The binder covered a face of the target made mostly of neighboring strands, with loops on either side. Acidic side chains were prominent there, set among a lysine, a few hydrophobic residues and exposed backbone. The target was a YhcH/YjgK/YiaL family protein from Bacillota, and the binder was a helical minibinder of 70 residues. All structures and changes in binding reported here are a computational model's predictions, not observations.

Target sequence: MMIDTLNNIEQLANMGSHFQKAIHFIKNTDLSQLESGKYPIDGENVFAVISEYETKGLEQGAWEAHRKYSDIQCIMVGQEKMGYCNVNEMVMKEDYNEENDIFFLEGQGDFFTVKEGMFAYFAPEDAHMPCISVNTPQNVKKLVVKVLIKE

Starting design: GLRERFEELLERIRADPEKAAELRKEIEELAERFAREGKPDKKLANNFVQWLYQRGFYKEAERFLEIVRQ

This is the structural model for those sequences.
């Protein structure tokens, strides 16, 4: 897990060619002009999802993790809290959904405020609870780049 | 309301993801309802799409956007 400013996004480049493609997209696309939607970067190996939403209270949050893809979550407008915990310290709520590459967990974790101009990186071992209000519900525009894990 | 219908639909898909294709018509009906009720509540529609993306229902989210944007 990593949380930092977008100015330091190049640190992910050492993780492989899929991350290099993700970083290139993040740095060289005028993201402010993109609507909510799914955008291919390298077929199914690397793709972006842009969404807009209102943040929610902690009681409405869900711990999630992935097995096939890593997340690079970039806040474009607004801010939210994102929870983190290692999946090995949590209890799986339901079986892994292979088609959607997701499973849900129960447990306790630590929360961080991620603001406009920041990113959070979550590997498969990083359970996370995104979209949580800092104080009150507010509008967020977020980019999530899904990066397929190589062997 | 619409939010409650959306949350109920997502719980059903989460509980049995293999039924996502069977629920495609319900997703389309929700999108048509948003469009029909005048200028749809853009915030609620965006939340609906975000909830689908977050849970890996990319095809369903894209279909919903396609209907709402007509």
């Amino acid at each position: 897990m990593m949380i930092d400013t977008l100015n330091n996004i190049e640190q992910l480049a050492n993780m492989g060619s899929h991350f290099q493609k993700a970083i290139h997209f993040i740095k060289n696309t005028d993201l402010s002009q993109l609507e909510s939607g799914k955008y291919p970067i390298d077929g199914e190996n690397v793709f972006a999802v842009i969404s807009e939403y209102e943040t929610k209270g902690l009681e409405q949050g869900a711990w999630e993790a992935h097995r096939k893809y890593s997340d690079i979550q970039c806040i474009m407008v607004g801010q939210e809290k994102m929870g983190y915990c290692n999946v090995n310290e949590m209890v799986m709520k339901e079986d892994y959904n292979e088609e959607n590459d997701i499973f849900f967990l129960e447990g306790q974790g630590d929360f961080f405020t991620v603001k406009e101009g920041m990113f959070a990186y979550f590997a498969p071992e990083d359970a996370h609870m995104p979209c949580i209000s800092v104080n009150t519900p507010q509008n967020v525009k977020k980019l999530v780049v899904k990066v397929l894990i190589k062997e | 309301g619409l939010r409650e219908r959306f949350e109920e639909l997502l719980e059903r898909i989460r509980a049995d993801p293999e039924k996502a294709a069977e629920l495609r018509k319900e997703i389309e009906e929700l999108a048509e309802r948003f469009a029909r009720e005048g200028k749809p509540d853009k915030k609620l529609a965006n939340n609906f799409v975000q909830w689908l993306y977050q849970r890996g229902f990319y095809k369903e989210a894209e279909r919903f956007l396609e209907i709402v944007r007509q």

In the starting pose, binder helices 3 and 4 and the loop between them supplied the main contacts. K43, N47, Q50, Y53, Q54 and R55 lay on helix 3, F57 in the loop, and Y58, E62 and R69 on helix 4. Target residues E35, G37, K38, F47, V49, S51, Y53, E54, E64, N100 and F104 received them. Each variant below was built on the incumbent, the best design so far, and replaced it only if it scored above it.

### Variant 1: N47L, E62A, R69K

This variant carried three substitutions. Binder N47 rested against target Y53 and hydrogen-bonded to the backbone of E54. E62 lay against K38 and hydrogen-bonded to its backbone, while R69 formed a salt bridge with E35 and a hydrogen bond to the backbone of S36.

The variant scored far below the incumbent, which was retained. The model gave no reliable placement for the new side chains. Leucine and alanine cannot make the side-chain hydrogen bonds of N47 and E62, a probable part of the loss.

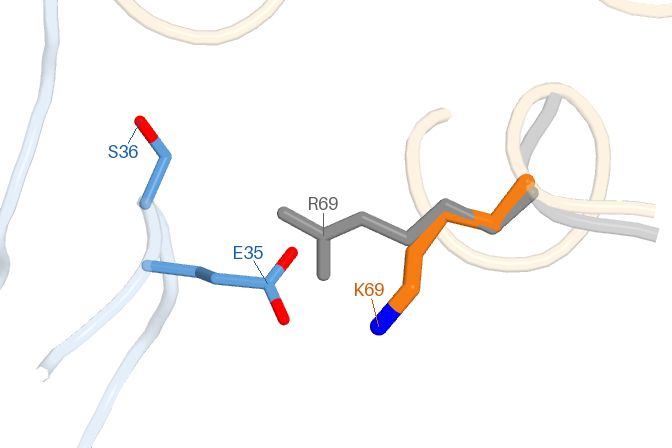
Close-up of R69K laid onto the earlier pose, with the old side chain gray, the new one orange and target residues E35 and S36 blue. The close-ups each come from a single predicted structure, whose polar contacts are dashed; the description keeps to bonds found in a majority of the models.

### Variant 2: N47D, Y53H, L65Q

Here N47, with its contacts to Y53 and the E54 backbone, became aspartate. Binder Y53, which covered target G37 and V49, became histidine. L65 on helix 4, which only grazed S36 and G37, became glutamine.

Predicted affinity was far lower, and the starting design remained the incumbent. No dependable binding pose emerged, so the new contacts could not be read. N47D may have contributed by placing a negative charge near E54, which is also acidic.

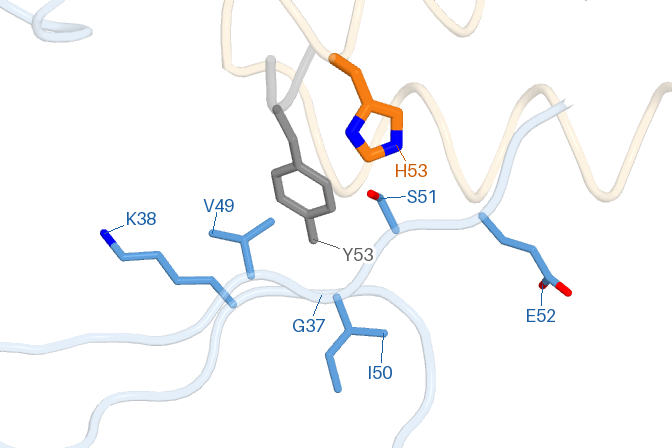
Close-up of Y53H with target residues G37, K38, V49, I50, S51 and E52.

### Variant 3: N47R, Q54M, R55F, Y58W

Four substitutions were made together. N47 kept its contacts with Y53 and E54, and Q54 hydrogen-bonded to E64. R55 lay against F104, and its own backbone hydrogen-bonded to N100. Y58 covered K38, F47 and V49.

The modelled interaction became much weaker, and the incumbent stood. The model did not commit to a position for the binder. Arginine and tryptophan are larger than the asparagine and tyrosine they replaced, so crowding is one possible reason.

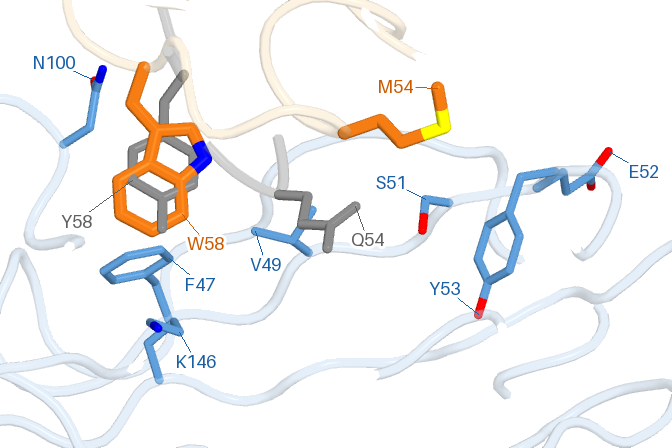
Close-up of Y58W and Q54M with target residues F47, V49, S51, E52, Y53, N100 and K146.

### Variant 4: R14K, Q50E, L65V, R69Y

R14, in a loop, brushed E94, and L65 brushed S36 and G37. Q50 lay against S51 and Y53. R69 held its salt bridge with E35 and its hydrogen bond to the S36 backbone. They became lysine, valine, glutamate and tyrosine, respectively.

This variant scored far below the incumbent and was not carried forward. Its pose was too uncertain to assign contacts. Q50E probably did not help, since it added negative charge near a stretch of target that already held E52 and E54.

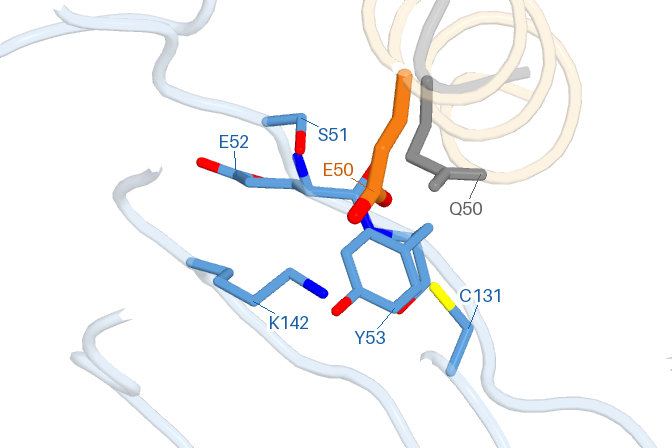
Close-up of Q50E laid onto the earlier pose, with target residues S51, E52, Y53, C131 and K142.

### Variant 5: P17D, Q54Y, G56Q, R69S

P17 on helix 2 made slight contact with N97, and G56 in the loop made slight contact with N100. Q54 supplied the hydrogen bond to E64, and R69 the salt bridge with E35 and the bond to the S36 backbone. All four were replaced at once.

Predicted affinity fell far below that of the incumbent, which was kept. Once more there was no trustworthy pose to compare. Serine is short and uncharged, so R69S would be expected to forfeit the salt bridge with E35.

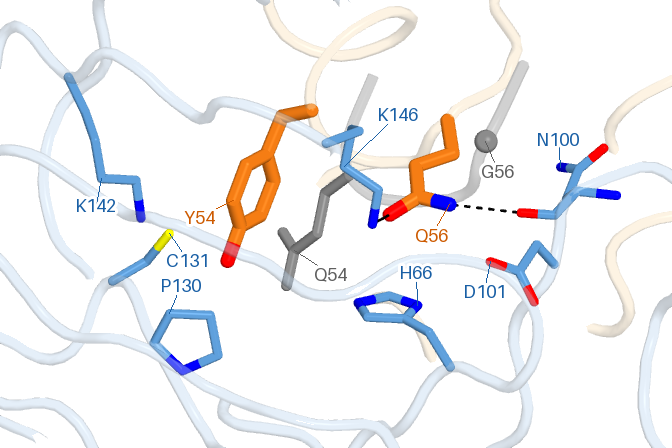
Close-up of Q54Y and G56Q with target residues H66, N100, D101, P130, C131, K142 and K146.

### Variant 6: K43M, N46Q, E62R

K43 paired with E54 through a salt bridge and lay against it. Its helix 3 neighbor N46 lightly touched E52. E62 contacted K38 and hydrogen-bonded to that residue's backbone.

With these three substitutions the modelled interaction was much weaker, and the incumbent was unchanged. The binder's position was again poorly defined. E62R brought a positive charge toward K38, and repulsion between the two is a plausible contributor.

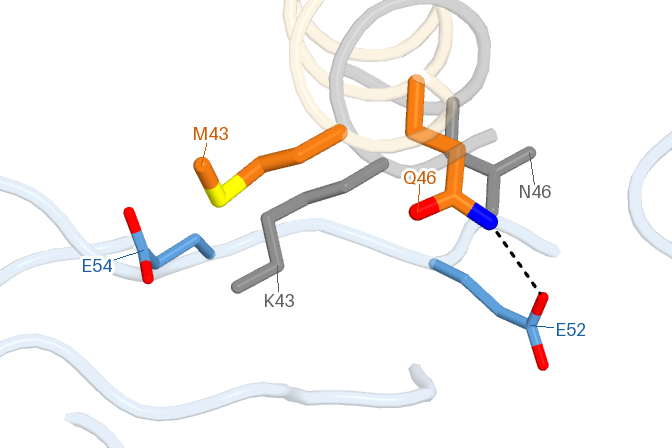
Close-up of K43M and N46Q with target residues E52 and E54.

### Variant 7: R14K, K25R, K43Q, Y53F

R14 grazed E94, and K25 on helix 2 had no lasting contact with the target. K43 formed the salt bridge with E54, and Y53 covered G37 and V49.

This variant scored above the incumbent and replaced it, with all four substitutions carried forward. Q43 stayed against E54 and hydrogen-bonded to both E54 and N139, while F53 still covered G37 and V49. K14 and R25 had no steady contact, and E62 lost its hydrogen bond to the K38 backbone. Phenylalanine may suit position 53 because it keeps the aromatic ring without a hydroxyl group, but the gain cannot be assigned to any one substitution.

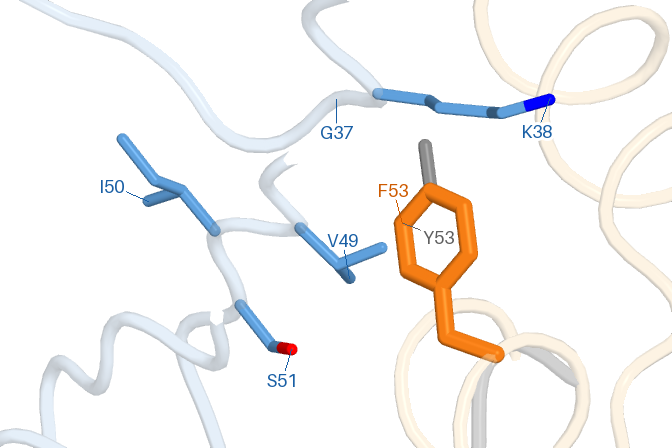
Close-up of Y53F with target residues G37, K38, V49, I50 and S51.

### Variant 8: N46D, R55F, F57Q

In the new incumbent, N46 lay against E52. R55 sat on F104 with its backbone hydrogen-bonded to N100, and F57 covered N100 from the loop. They became aspartate, phenylalanine and glutamine.

Predicted affinity was far lower, so variant 7 remained the incumbent. The model lost its clear view of the complex. N46D set a negative charge beside the like-charged E52, which may account for some of the decline.

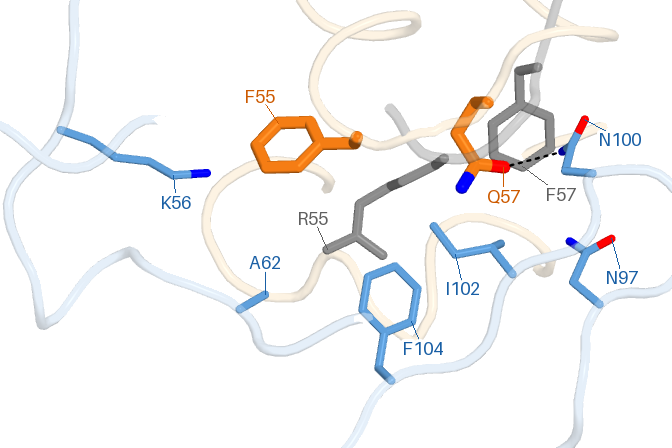
Close-up of R55F and F57Q with target residues K56, A62, N97, N100, I102 and F104.

### Variant 9: N46E, N47S, E62W, R69K

N46 was in contact with E52, and N47 hydrogen-bonded to the E54 backbone. E62 lay against K38. R69 held E35 by a salt bridge and hydrogen-bonded to the S36 backbone.

The combination scored far below the incumbent, which stayed in place. None of the four new side chains could be placed with confidence. Serine is shorter than asparagine, so N47S may have failed to reach the E54 backbone.

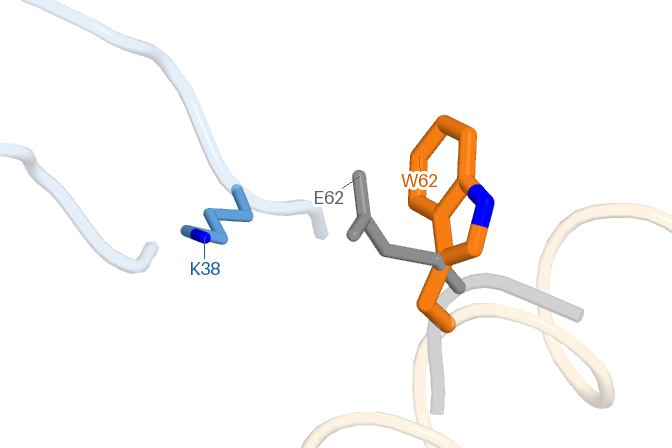
Close-up of E62W laid onto the earlier pose, with target residue K38.

### Variant 10: A15D, I27F, D41E

A15 was in a loop, I27 on helix 2 and D41 on helix 3. None had a steady contact with the target.

The modelled interaction was much stronger, and this variant became the incumbent with all three substitutions retained. D15, F27 and E41 still made no steady contact. Elsewhere on helix 2, however, K19 gained a salt bridge with E99, and R33 gained a salt bridge with E54 and a hydrogen bond to the T55 backbone. These new charge pairs could explain the gain, but the contacts do not show which substitution brought them about.

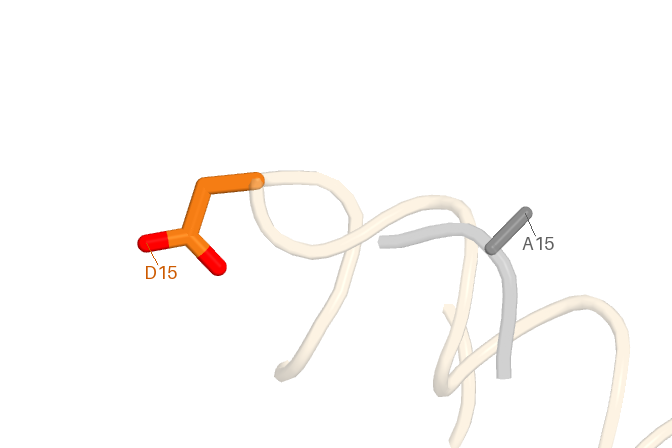
Close-up of A15D with the old binder laid onto the new pose; no target residue is close enough to be drawn.

### Variant 11: K39R, Q43R, Y58R

In this incumbent, K39, in the loop before helix 3, formed a salt bridge with E54, and Q43 lay against the same glutamate. Y58 covered K38, F47 and V49. All three became arginine.

Predicted affinity dropped far below that of the incumbent, which was retained. The model offered no settled pose. Y58R replaced an aromatic ring with a positive charge near K38, an unfavorable match that may have mattered.

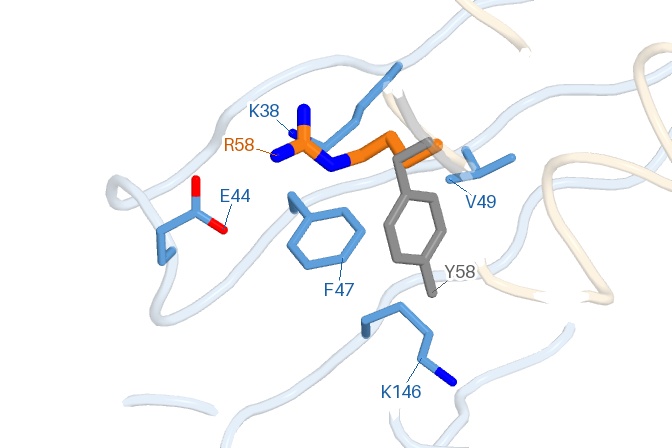
Close-up of Y58R laid onto the earlier pose, with target residues K38, E44, F47, V49 and K146.

### Variant 12: R33K, E62D, R69F

R33 paired with E54 and hydrogen-bonded to the T55 backbone. E62 contacted K38, and R69 kept its salt bridge with E35 and its bond to the S36 backbone.

The variant scored far below the incumbent and was set aside. Its contacts could not be resolved. R69F left E35 without a positively charged partner, a likely cost, although the other two substitutions were not tested apart from it.

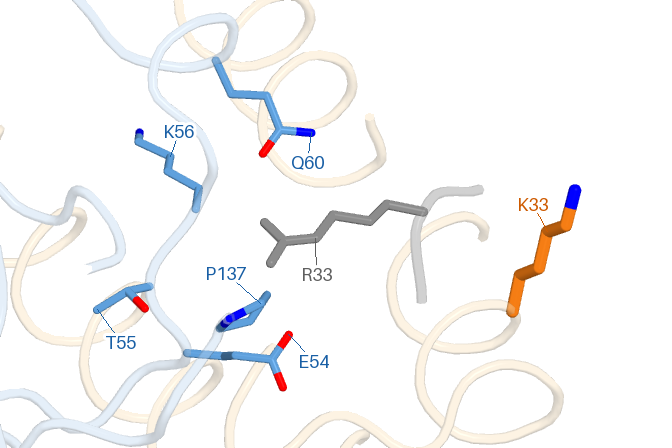
Close-up of R33K laid onto the earlier pose, with target residues E54, T55, K56, Q60 and P137.

### Variant 13: E37D, R55M, F57L, R69M

E37 on helix 2 sat close to E54, which has the same charge. R55 touched F104 and used its backbone to bond to N100. F57 covered N100, and R69 held E35 and the S36 backbone.

The modelled interaction was much weaker, and variant 10 remained the incumbent. This time the new contacts could be read, in a shifted pose. M55, L57 and M69 retained only faint contacts with F104, N100 and S36, and D37 had none that lasted. The salt bridges of K19 and R33 and the R33 bond to T55 disappeared, while E62 gained a salt bridge with K38 and L65 settled against G37. The lost charge pairs probably outweighed those gains.

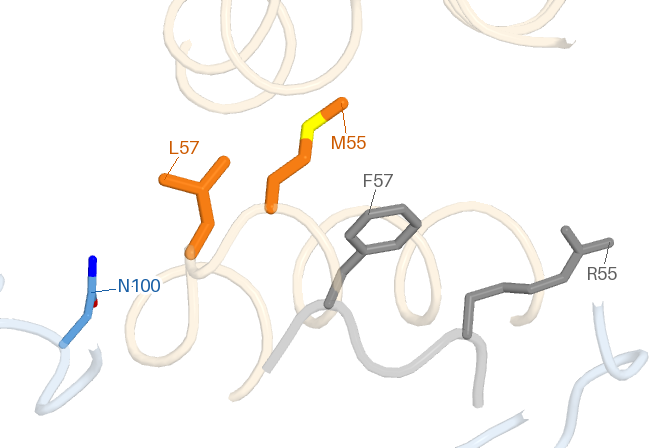
Close-up of R55M and F57L with the old binder laid onto the new pose, showing target residue N100.

### Variant 14: K39L, P40S, N47A, F53Y

K39 formed its salt bridge with E54, while its neighbor P40 had no steady contact. N47 touched Y53 and E54 and hydrogen-bonded to the E54 backbone. F53 covered G37, K38 and V49.

Predicted affinity was again far lower, with no change of incumbent. L39 made only marginal contact with E54, and A47 made none that persisted. Y53 kept G37 and V49 but not K38. R33 lost its bond to the T55 backbone, Q50 lost S51, and E37 no longer sat near E54. Neither leucine nor alanine could restore the polar contacts of K39 and N47, which probably weakened the hold on E54.

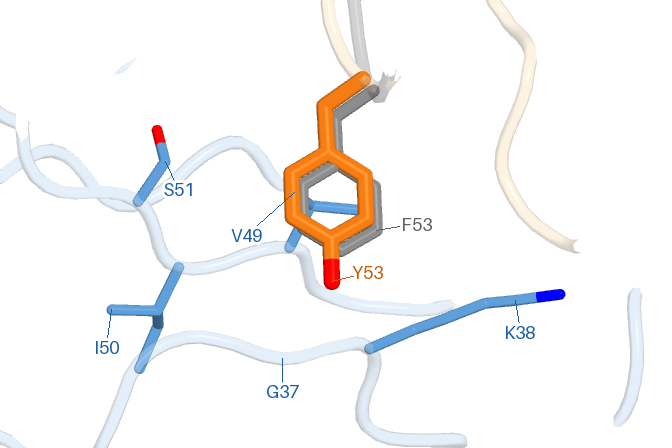
Close-up of F53Y with target residues G37, K38, V49, I50 and S51.

### Variant 15: N47D, Q50V, F57P, Y58V

N47 contacted Y53 and E54, including the E54 backbone. Q50 rested on S51 and Y53, F57 on N100, and Y58 on K38, F47 and V49.

These substitutions took the score far below the incumbent, which was kept. No firm pose was predicted. Valine is smaller than tyrosine and has no ring, so Y58V probably gave up surface against F47 and V49.

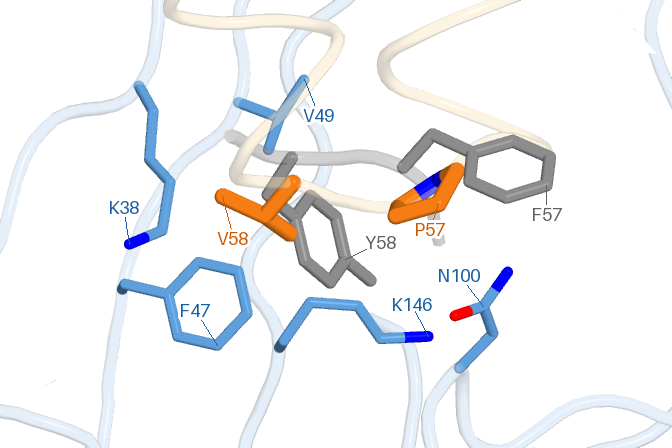
Close-up of Y58V and F57P laid onto the earlier pose, with target residues K38, F47, V49, N100 and K146.

### Variant 16: R33L, R55I, F57L

R33 supplied the salt bridge with E54 and the bond to the T55 backbone. R55 lay on F104 and bonded to N100 through its backbone, and F57 covered N100.

The modelled interaction was far weaker than in the incumbent, which did not change. The predicted arrangement was too unclear to interpret. R33L could not form a salt bridge with E54, a likely contributor.

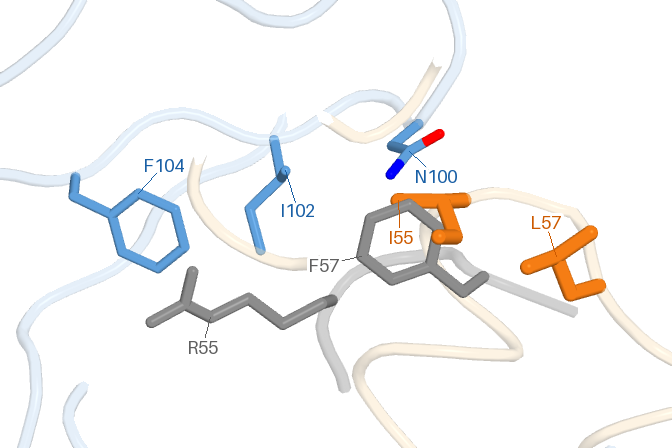
Close-up of R55I and F57L laid onto the earlier pose, with target residues N100, I102 and F104.

### Variant 17: K19R, F53K, R55E, F57Y

K19 formed the salt bridge with E99. F53 covered G37, K38 and V49, R55 contacted F104 and N100, and F57 contacted N100.

This variant also scored far below the incumbent. The new side chains had no definite positions. F53K exchanged an aromatic ring for a positive charge near K38, which is a poor chemical match.

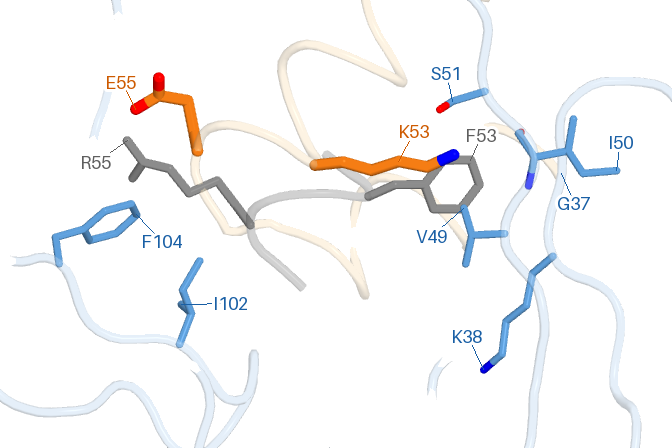
Close-up of F53K and R55E with target residues G37, K38, V49, I50, S51, I102 and F104.

### The best design

Variant 10 was the best design overall, and its predicted affinity was far higher than that of the starting design. It combined R14K, A15D, K25R, I27F, D41E, K43Q and Y53F.

Final design: GLRERFEELLERIKDDPEKAAELRREFEELAERFAREGKPEKQLANNFVQWLFQRGFYKEAERFLEIVRQ

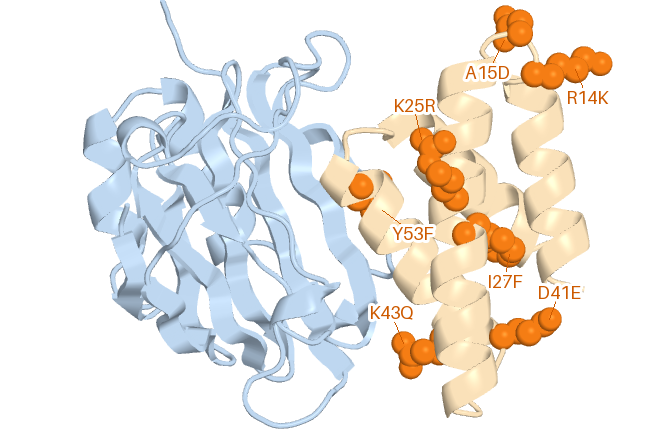
The whole final complex, with the target pale blue, the binder pale orange and the side chains that differ from the start shown as orange spheres.

### What this target wants from a binder

The predictions favored positive side chains facing the target's acidic residues: K19 toward E99, R33 and K39 toward E54, and R69 toward E35. Every replacement tried at these positions fell in a variant that scored far lower, even those that kept the charge (K19R, R33K, K39R and R69K). Charge alone may therefore not be enough, though companion substitutions leave this open.

On helix 3, the model favored asparagine at position 47, where its side chain reached the E54 backbone. Position 43 accepted glutamine, while methionine and arginine appeared only in losing combinations. An aromatic residue suited position 53, against G37 and V49. Phenylalanine was in the best design, and tyrosine kept most of the same contacts.

Y58 covered K38, F47 and V49, and tryptophan, arginine and valine all came with large losses. F57 against N100 and R55 against F104 are also best kept, as are Q50, Q54 and E62, though none was tested alone. The predictions advise against adding acid near E52 and E54, placing positive charge near K38, or removing the polar groups that hold E35 and E54. Positions away from the interface deserve attention too, because the largest predicted gain came with three substitutions that made no steady contact themselves.